# A nanobody against a flavin reductase family protein

The target is a flavin reductase family protein from a Chloroflexota bacterium, and the sequence used here may be a single domain of it.

Target sequence: MDFDDREFRNALGMFPSGVTVITTGTEPNFVGMTAQSFSSLSLDPPLVLVCVDKGASVLPLLKDTAAFSVNILPDTAMDTSNYFASSKRPPPPHQFDEHEHVLGETGQPRLASATMVFDCSIHSVLEGGDHEIIVGEVKAFEQQSDEEPILFYGGNYRKMGPPDPSMSW

The binder is a nanobody (VHH), numbered sequentially along its chain rather than by an antibody scheme.

Starting nanobody: QVQLVESGGALVQPGGSLRLSCAASGFTVSDYISRWYRQAPGKEREWVAGMAGDGSYTSYEDSVKGRFTISRDDARNTVYLQMNSLKPEDTAVYYCNVGDFVDYWGQGTQVTVSS

Structure prediction before any mutation:
Amino acid sequence: MDFDDREFRNALGMFPSGVTVITTGTEPNFVGMTAQSFSSLSLDPPLVLVCVDKGASVLPLLKDTAAFSVNILPDTAMDTSNYFASSKRPPPPHQFDEHEHVLGETGQPRLASATMVFDCSIHSVLEGGDHEIIVGEVKAFEQQSDEEPILFYGGNYRKMGPPDPSMSW
Amino acid sequence: QVQLVESGGALVQPGGSLRLSCAASGFTVSDYISRWYRQAPGKEREWVAGMAGDGSYTSYEDSVKGRFTISRDDARNTVYLQMNSLKPEDTAVYYCNVGDFVDYWGQGTQVTVSS
Repeated sequence: MDFDDREFRNALGMFPSGVTVITTGTEPNFVGMTAQSFSSLSLDPPLVLVCVDKGASVLPLLKDTAAFSVNILPDTAMDTSNYFASSKRPPPPHQFDEHEHVLGETGQPRLASATMVFDCSIHSVLEGGDHEIIVGEVKAFEQQSDEEPILFYGGNYRKMGPPDPSMSW
Repeated sequence: QVQLVESGGALVQPGGSLRLSCAASGFTVSDYISRWYRQAPGKEREWVAGMAGDGSYTSYEDSVKGRFTISRDDARNTVYLQMNSLKPEDTAVYYCNVGDFVDYWGQGTQVTVSS
């Protein structure tokens, strides 16, 4: 199959997503990575997944640690999203110096700014072309605020619009 | 004004070596993940190697592990692929890709391994 790479990327971006930061490591050497590839997977056992680029520097530490937290970002946290997406972020042990956190159930950072956190152990790692699929078993979760999530759509950050009562369930 | 240009592709004999270059302009390569892909005639394009923007981590497709090395010269804003012990199966157009959410592709350089 031979199609234009830019067109394919643009087509994928037509599916709006939330934005997460995946955190992992061993104190004081924690790393984080911004990810849009988060998905629920199973209710029993409770599984989620994230797809991680095979070139991502987080990947070896994530697999060695075998645990991670998923931090869902609010619409006020665009700078946090950009920070953890950037190769310019400081290496451990300084990556979280400016990012308040506590350790979750699996020992991984829960960002104070996150609205919802899932603490995971790695259940399995699956091949996915130029990415790996990291399946996590959720050991704990916590809602940290009622803030609205940040969205990513069409290559841009977006905010949710106000609720429309006519579109209630 | 962003551009990636691959070079260094050539015809080589089995067992030979080549170094491919991917020169970037309009952005800083070390801000992003660098990758090499290849596409053999009539086949799907496949990932070959990747390198973290900070240079701390590299990874390789199993069939090239131990033979190929991705590297980078930040001063020249250039990504390399050192290919050793080349086999006929390595014949392909090699493409450089750099980026994260937004990425850029080069136009490719032809590598042919044949006696």

The site on the target is largely made of loops, with some helix and strand. It takes in the stretch from Asp53 to Pro60, a patch from Ala85 to Lys88, Thr34 and Gln36, Asp130, and N-terminal residues including Asp5 and Arg9. All structures and outcomes here are computed, so any effect on binding is a prediction rather than a measurement.

Each mutant is made from the best design so far, the parent, and compared with it.

## The CDR2 and CDR3 loops

Y57S ranks far lower than the starting design. In the parent, Tyr57 of CDR2 lies against the target's Gly55, Ala56, Ser57 and Pro60, whereas the mutant cannot be placed on the target with confidence. Serine is probably too small to cover the surface that the ring spans.

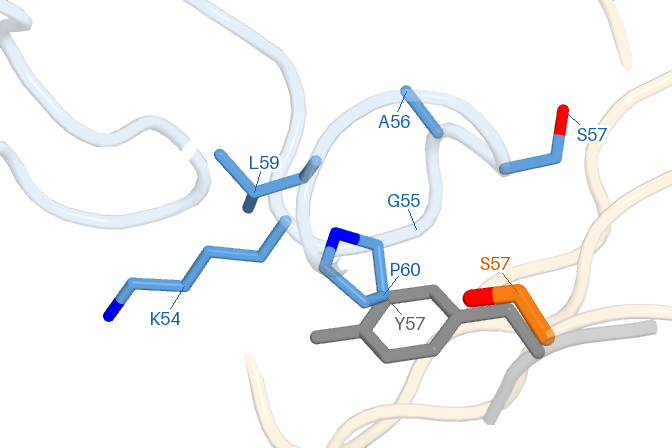
Y57S beside the target's Lys54 to Ser57, Leu59 and Pro60, with the old side chain in gray, the new one in orange and target residues in blue. Dashes in these pictures mark polar contacts in a single prediction; the discussion ignores those that don't recur across predictions.

G53L, also in CDR2, ranks far lower too. The binder's Gly53 only grazes the target's Ser87, and with leucine there the binding mode becomes uncertain. There may be no room for a side chain, or the loop may need backbone angles that suit glycine.

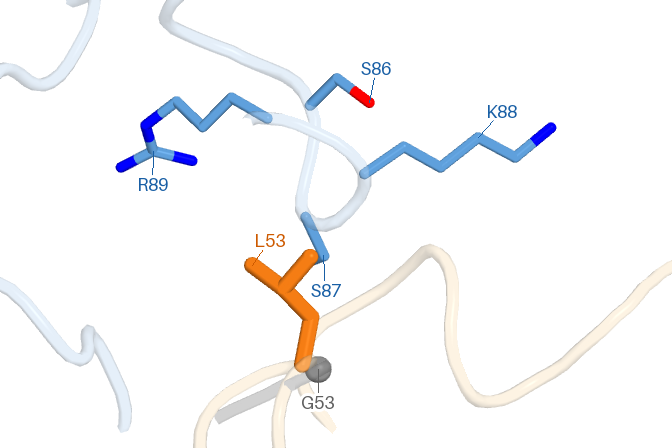
G53L, laid onto the parent's pose, near the target's Ser86, Ser87, Lys88 and Arg89.

With D100F in CDR3, the ranking stays about level. The binder's Asp100 has only glancing contact with the target's Arg9 and Ala85, while phenylalanine settles against Ala85. The added nonpolar contact brings no evident gain, and the aspartate stays.

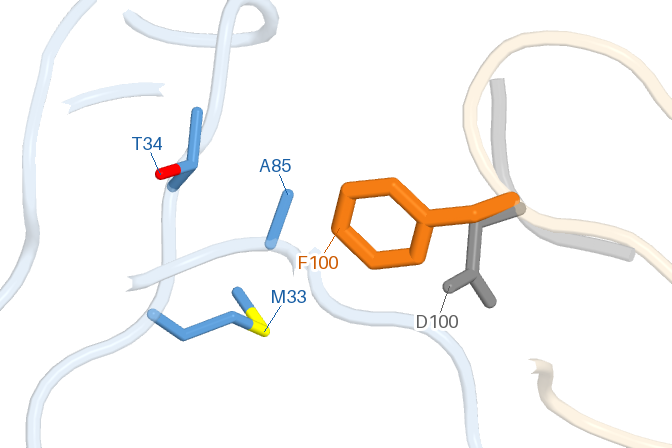
D100F with the target's Met33, Thr34 and Ala85.

Y57R ranks far lower. The tyrosine's contacts along the target's Gly55 to Pro60 give way to a complex that cannot be modelled reliably. Arginine is large but flexible and charged, so size alone seems insufficient: these small, uncharged target residues probably suit a flat ring.

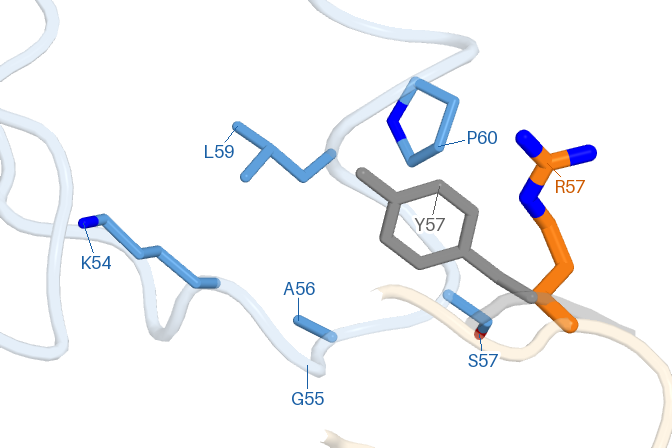
Y57R with the target's Lys54 to Ser57, Leu59 and Pro60.

## Binder position 32 and CDR3

The double mutant Y32N+D103W ranks far below the parent. Tyr32 in CDR1 merely brushes the target's Ser87, but Asp103 in CDR3 forms a salt bridge with the target's Arg9. The mutant has no dependable placement. Losing the charge pair is a plausible cause, though the two mutations cannot be separated.

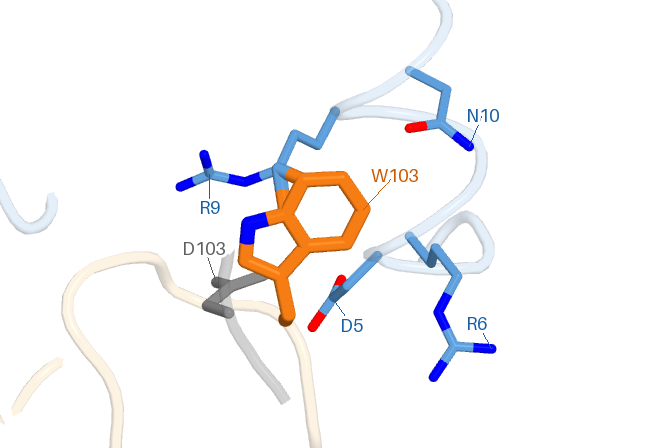
D103W with the target's Asp5, Arg6, Arg9 and Asn10.

Y32T leaves the ranking essentially unchanged. Threonine makes the same marginal contact with the target's Ser87 as tyrosine, suggesting that the ring contributes little here. The starting design remains the parent.

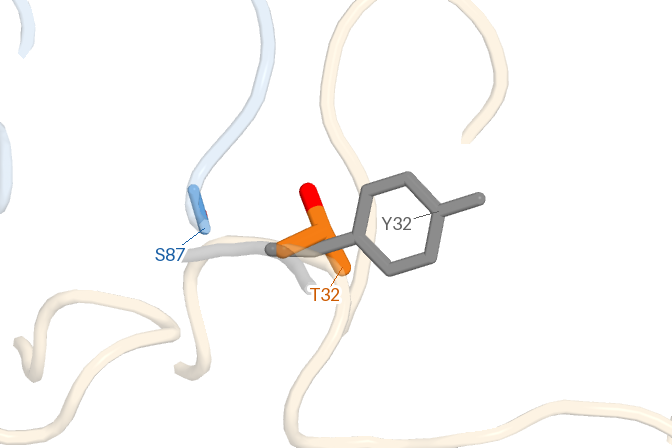
Y32T beside the target's Ser87.

For D100L+F101H, the ranking is far lower. In the parent, CDR3's Asp100 is peripheral, while Phe101 rests against the target's Thr34, Gln36 and Ala85 and hydrogen-bonds through its backbone to Arg9. No convincing complex emerges for the mutant. Since position 100 accepts phenylalanine, suspicion falls on the smaller, more polar histidine at 101, but neither mutation is tested alone.

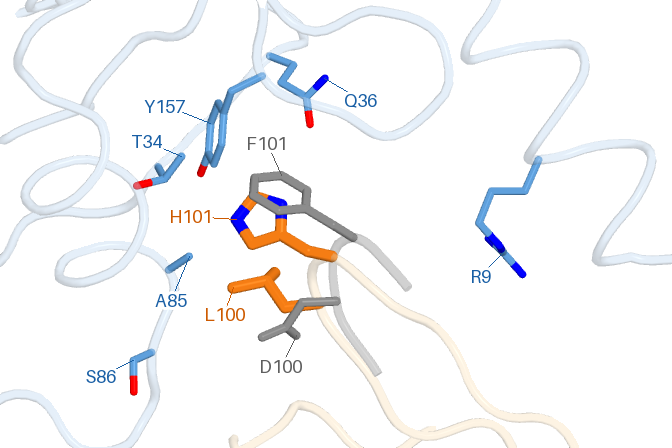
D100L+F101H with the target's Arg9, Thr34, Gln36, Ala85, Ser86 and Tyr157.

## CDR2 and neighboring CDR1

A52S+Y57F ranks higher and becomes the parent. The binder's Ser52 does what alanine did, making a backbone-to-backbone hydrogen bond with the target's Gly55 and touching its Ser57. The binder's Phe57 keeps the ring contacts with the target's Gly55, Ser57 and Pro60, and trades Ala56 for Leu59. A ring without a hydroxyl may sit better beside leucine and proline, although the gain belongs to the two mutations together.

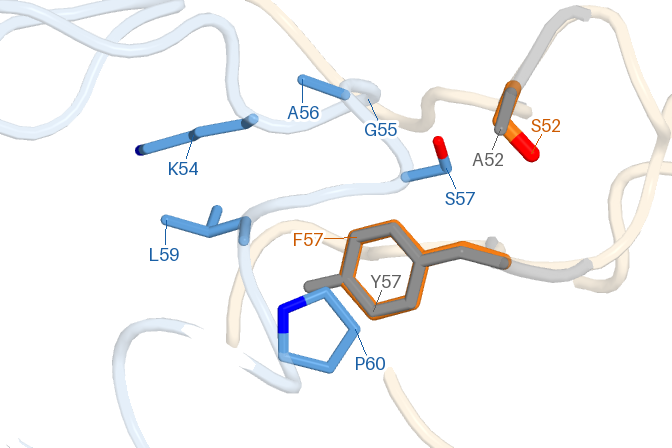
A52S+Y57F with the target's Lys54 to Ser57, Leu59 and Pro60.

Y32G ranks higher than this new parent and is carried forward. Glycine, like tyrosine, scarcely meets the target's Ser87, and elsewhere the binder's Phe57 loses contact with the target's Ser57. The contacts do not explain the gain. Glycine might let CDR1 adopt a more favorable shape, which threonine would not offer.

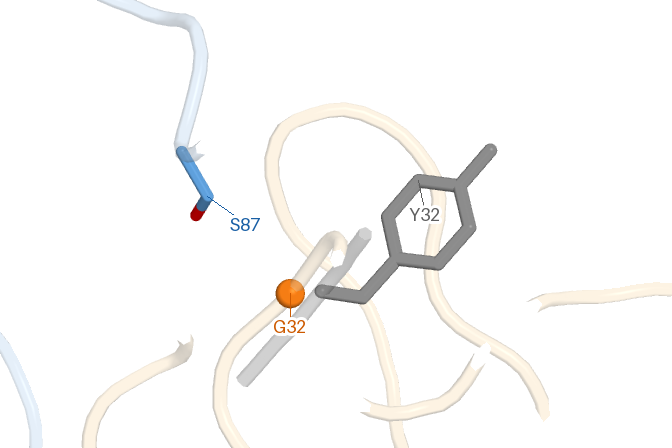
Y32G beside the target's Ser87.

S59T, in CDR2, ranks far lower. The binder's Ser59 hydrogen-bonds to the backbone of the target's Lys54, and with threonine the nanobody has no well-defined position. Threonine keeps the hydroxyl, so its extra methyl group may crowd the site or turn the hydroxyl away from its partner.

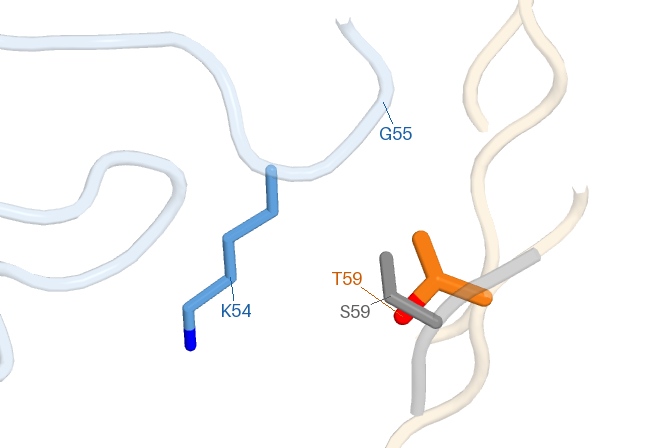
S59T with the target's Lys54 and Gly55.

## CDR1 and the target's Lys88

T28E+D31A ranks about the same as the parent and is not kept. The binder's Asp31 had a salt bridge and close contact with the target's Lys88, plus a backbone hydrogen bond to Ser87; alanine only skims both. Meanwhile Glu28 forms its own salt bridge with Lys88, where threonine had no steady contact. The binder's Asp100 also gains a hydrogen bond to the target's Ser87, and its Phe57 regains the target's Ser57. One acid appears to stand in for the other.

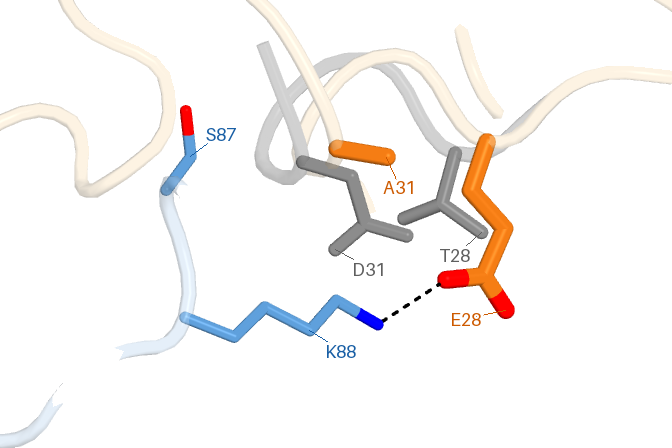
T28E+D31A with the target's Ser87 and Lys88.

On its own, D31A ranks far lower. Alanine still touches the target's Lys88, but the salt bridge and the hydrogen bond to Ser87 are gone. Elsewhere, the binder's Phe57 exchanges the target's Leu59 for Ser57, and Phe101 picks up the target's Gln36. Comparison with the previous mutant shows that T28E offsets the loss, most likely by giving Lys88 another negative partner.

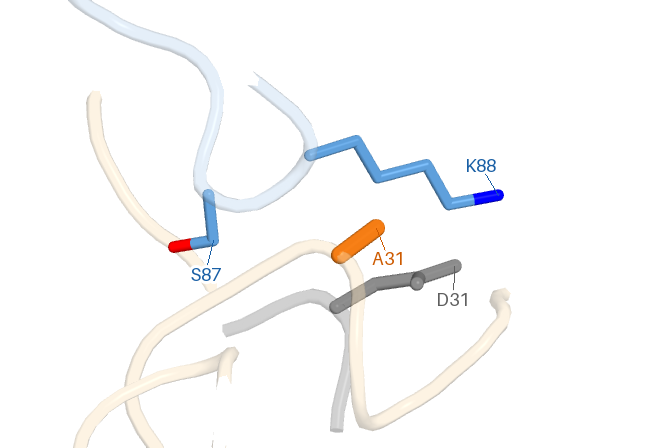
D31A with the target's Ser87 and Lys88.

T28E alone ranks higher and becomes the next parent. With the binder's Asp31 still paired to the target's Lys88, Glu28 makes no persistent target contact. Asp31 loses its backbone hydrogen bond to the target's Ser87, the binder's Asp100 gains a hydrogen bond to that serine, and Phe57 again meets the target's Ser57. The benefit looks indirect, perhaps from these adjustments or from longer-range attraction to Lys88.

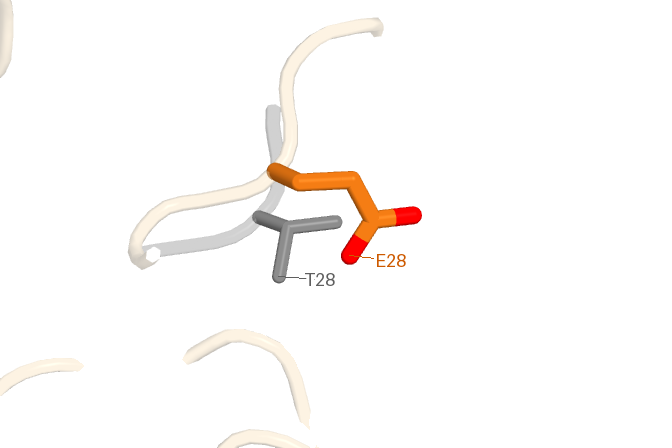
T28E, with no target residue close enough to be drawn.

D31T ranks lower than that parent. The binder's Thr31 leans on the target's Lys88 and makes a backbone hydrogen bond to Ser87, but cannot replace the aspartate's salt bridge. Even with Glu28 present, an acid at 31 seems preferable.

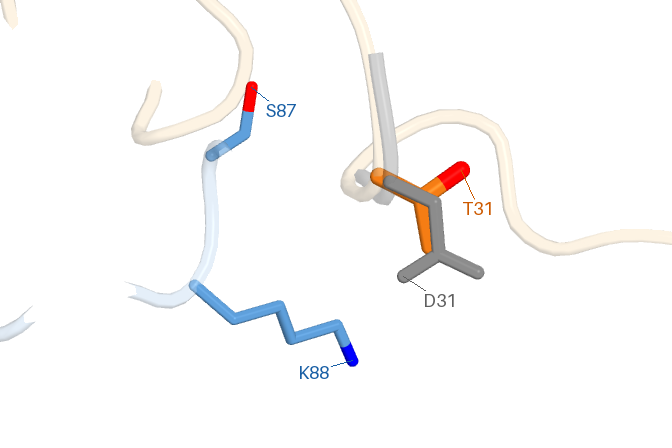
D31T with the target's Ser87 and Lys88.

## Contacts with the target's Gly55 and Arg9

S52N+D103W ranks far lower. In the parent, the binder's Ser52 holds the backbone hydrogen bond to the target's Gly55 and touches its Ser57, while Asp103 pairs with the target's Arg9. The mutant's placement is unreliable. Both mutants containing D103W fare this way, which points toward the lost salt bridge or the bulky indole, but asparagine could also crowd position 52.

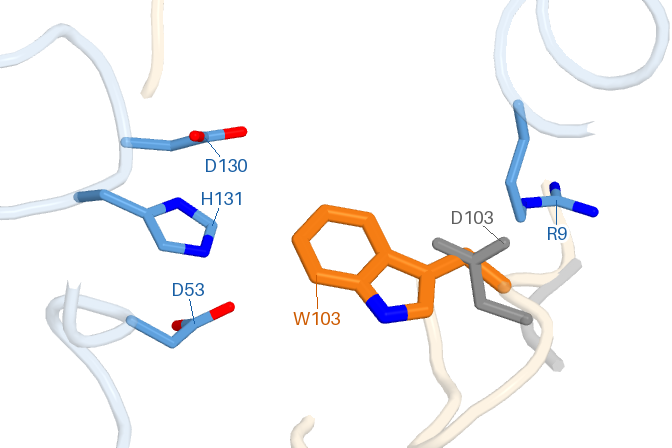
D103W, laid onto the parent's pose, with the target's Arg9, Asp53, Asp130 and His131.

## The interface as a whole

The best design carries T28E+Y32G+A52S+Y57F. It ranks far higher than the start, and its interface is predicted with moderate confidence.

Final nanobody: QVQLVESGGALVQPGGSLRLSCAASGFEVSDGISRWYRQAPGKEREWVAGMSGDGSFTSYEDSVKGRFTISRDDARNTVYLQMNSLKPEDTAVYYCNVGDFVDYWGQGTQVTVSS

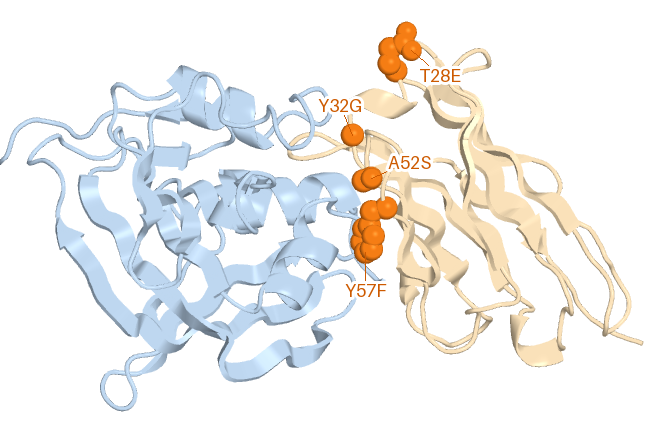
The final complex, with the target in pale blue, the binder in pale orange and the side chains that differ from the start as orange spheres.

Against the target's Gly55 to Pro60, the predictions favor an aromatic ring at binder position 57, with phenylalanine in the best design, and disfavor serine or arginine. Nearby they favor small residues: glycine over leucine at 53, and serine over threonine at 59, where the hydroxyl meets the backbone of the target's Lys54. Serine at 52 accompanies Phe57 and preserves the backbone bond to the target's Gly55.

For the target's Lys88, they favor aspartate at binder position 31, supported by glutamate at 28; a neutral residue at 31 is costly, particularly without that glutamate. Glycine is preferred at 32, for reasons the contacts leave open. In CDR3, position 100 tolerates phenylalanine without benefit, while Phe101 against the target's Ala85 and Asp103 opposite its Arg9 look worth keeping, though the evidence against histidine and tryptophan there comes only from double mutants.

The remaining modelled contacts are never varied. The binder's Ile33 lies against the target's Asp53, Gly55 and Ala56, and its Arg35 pairs with Asp53. From the framework, Tyr37 hydrogen-bonds to the target's Asp130, Trp47 covers Lys54 and Asp130, and Arg45 and Trp105 meet Asp5. Overall, the predictions favor opposite charges facing the target's charged residues, a ring over its Leu59 and Pro60, and little added bulk where CDR2 comes close to the target.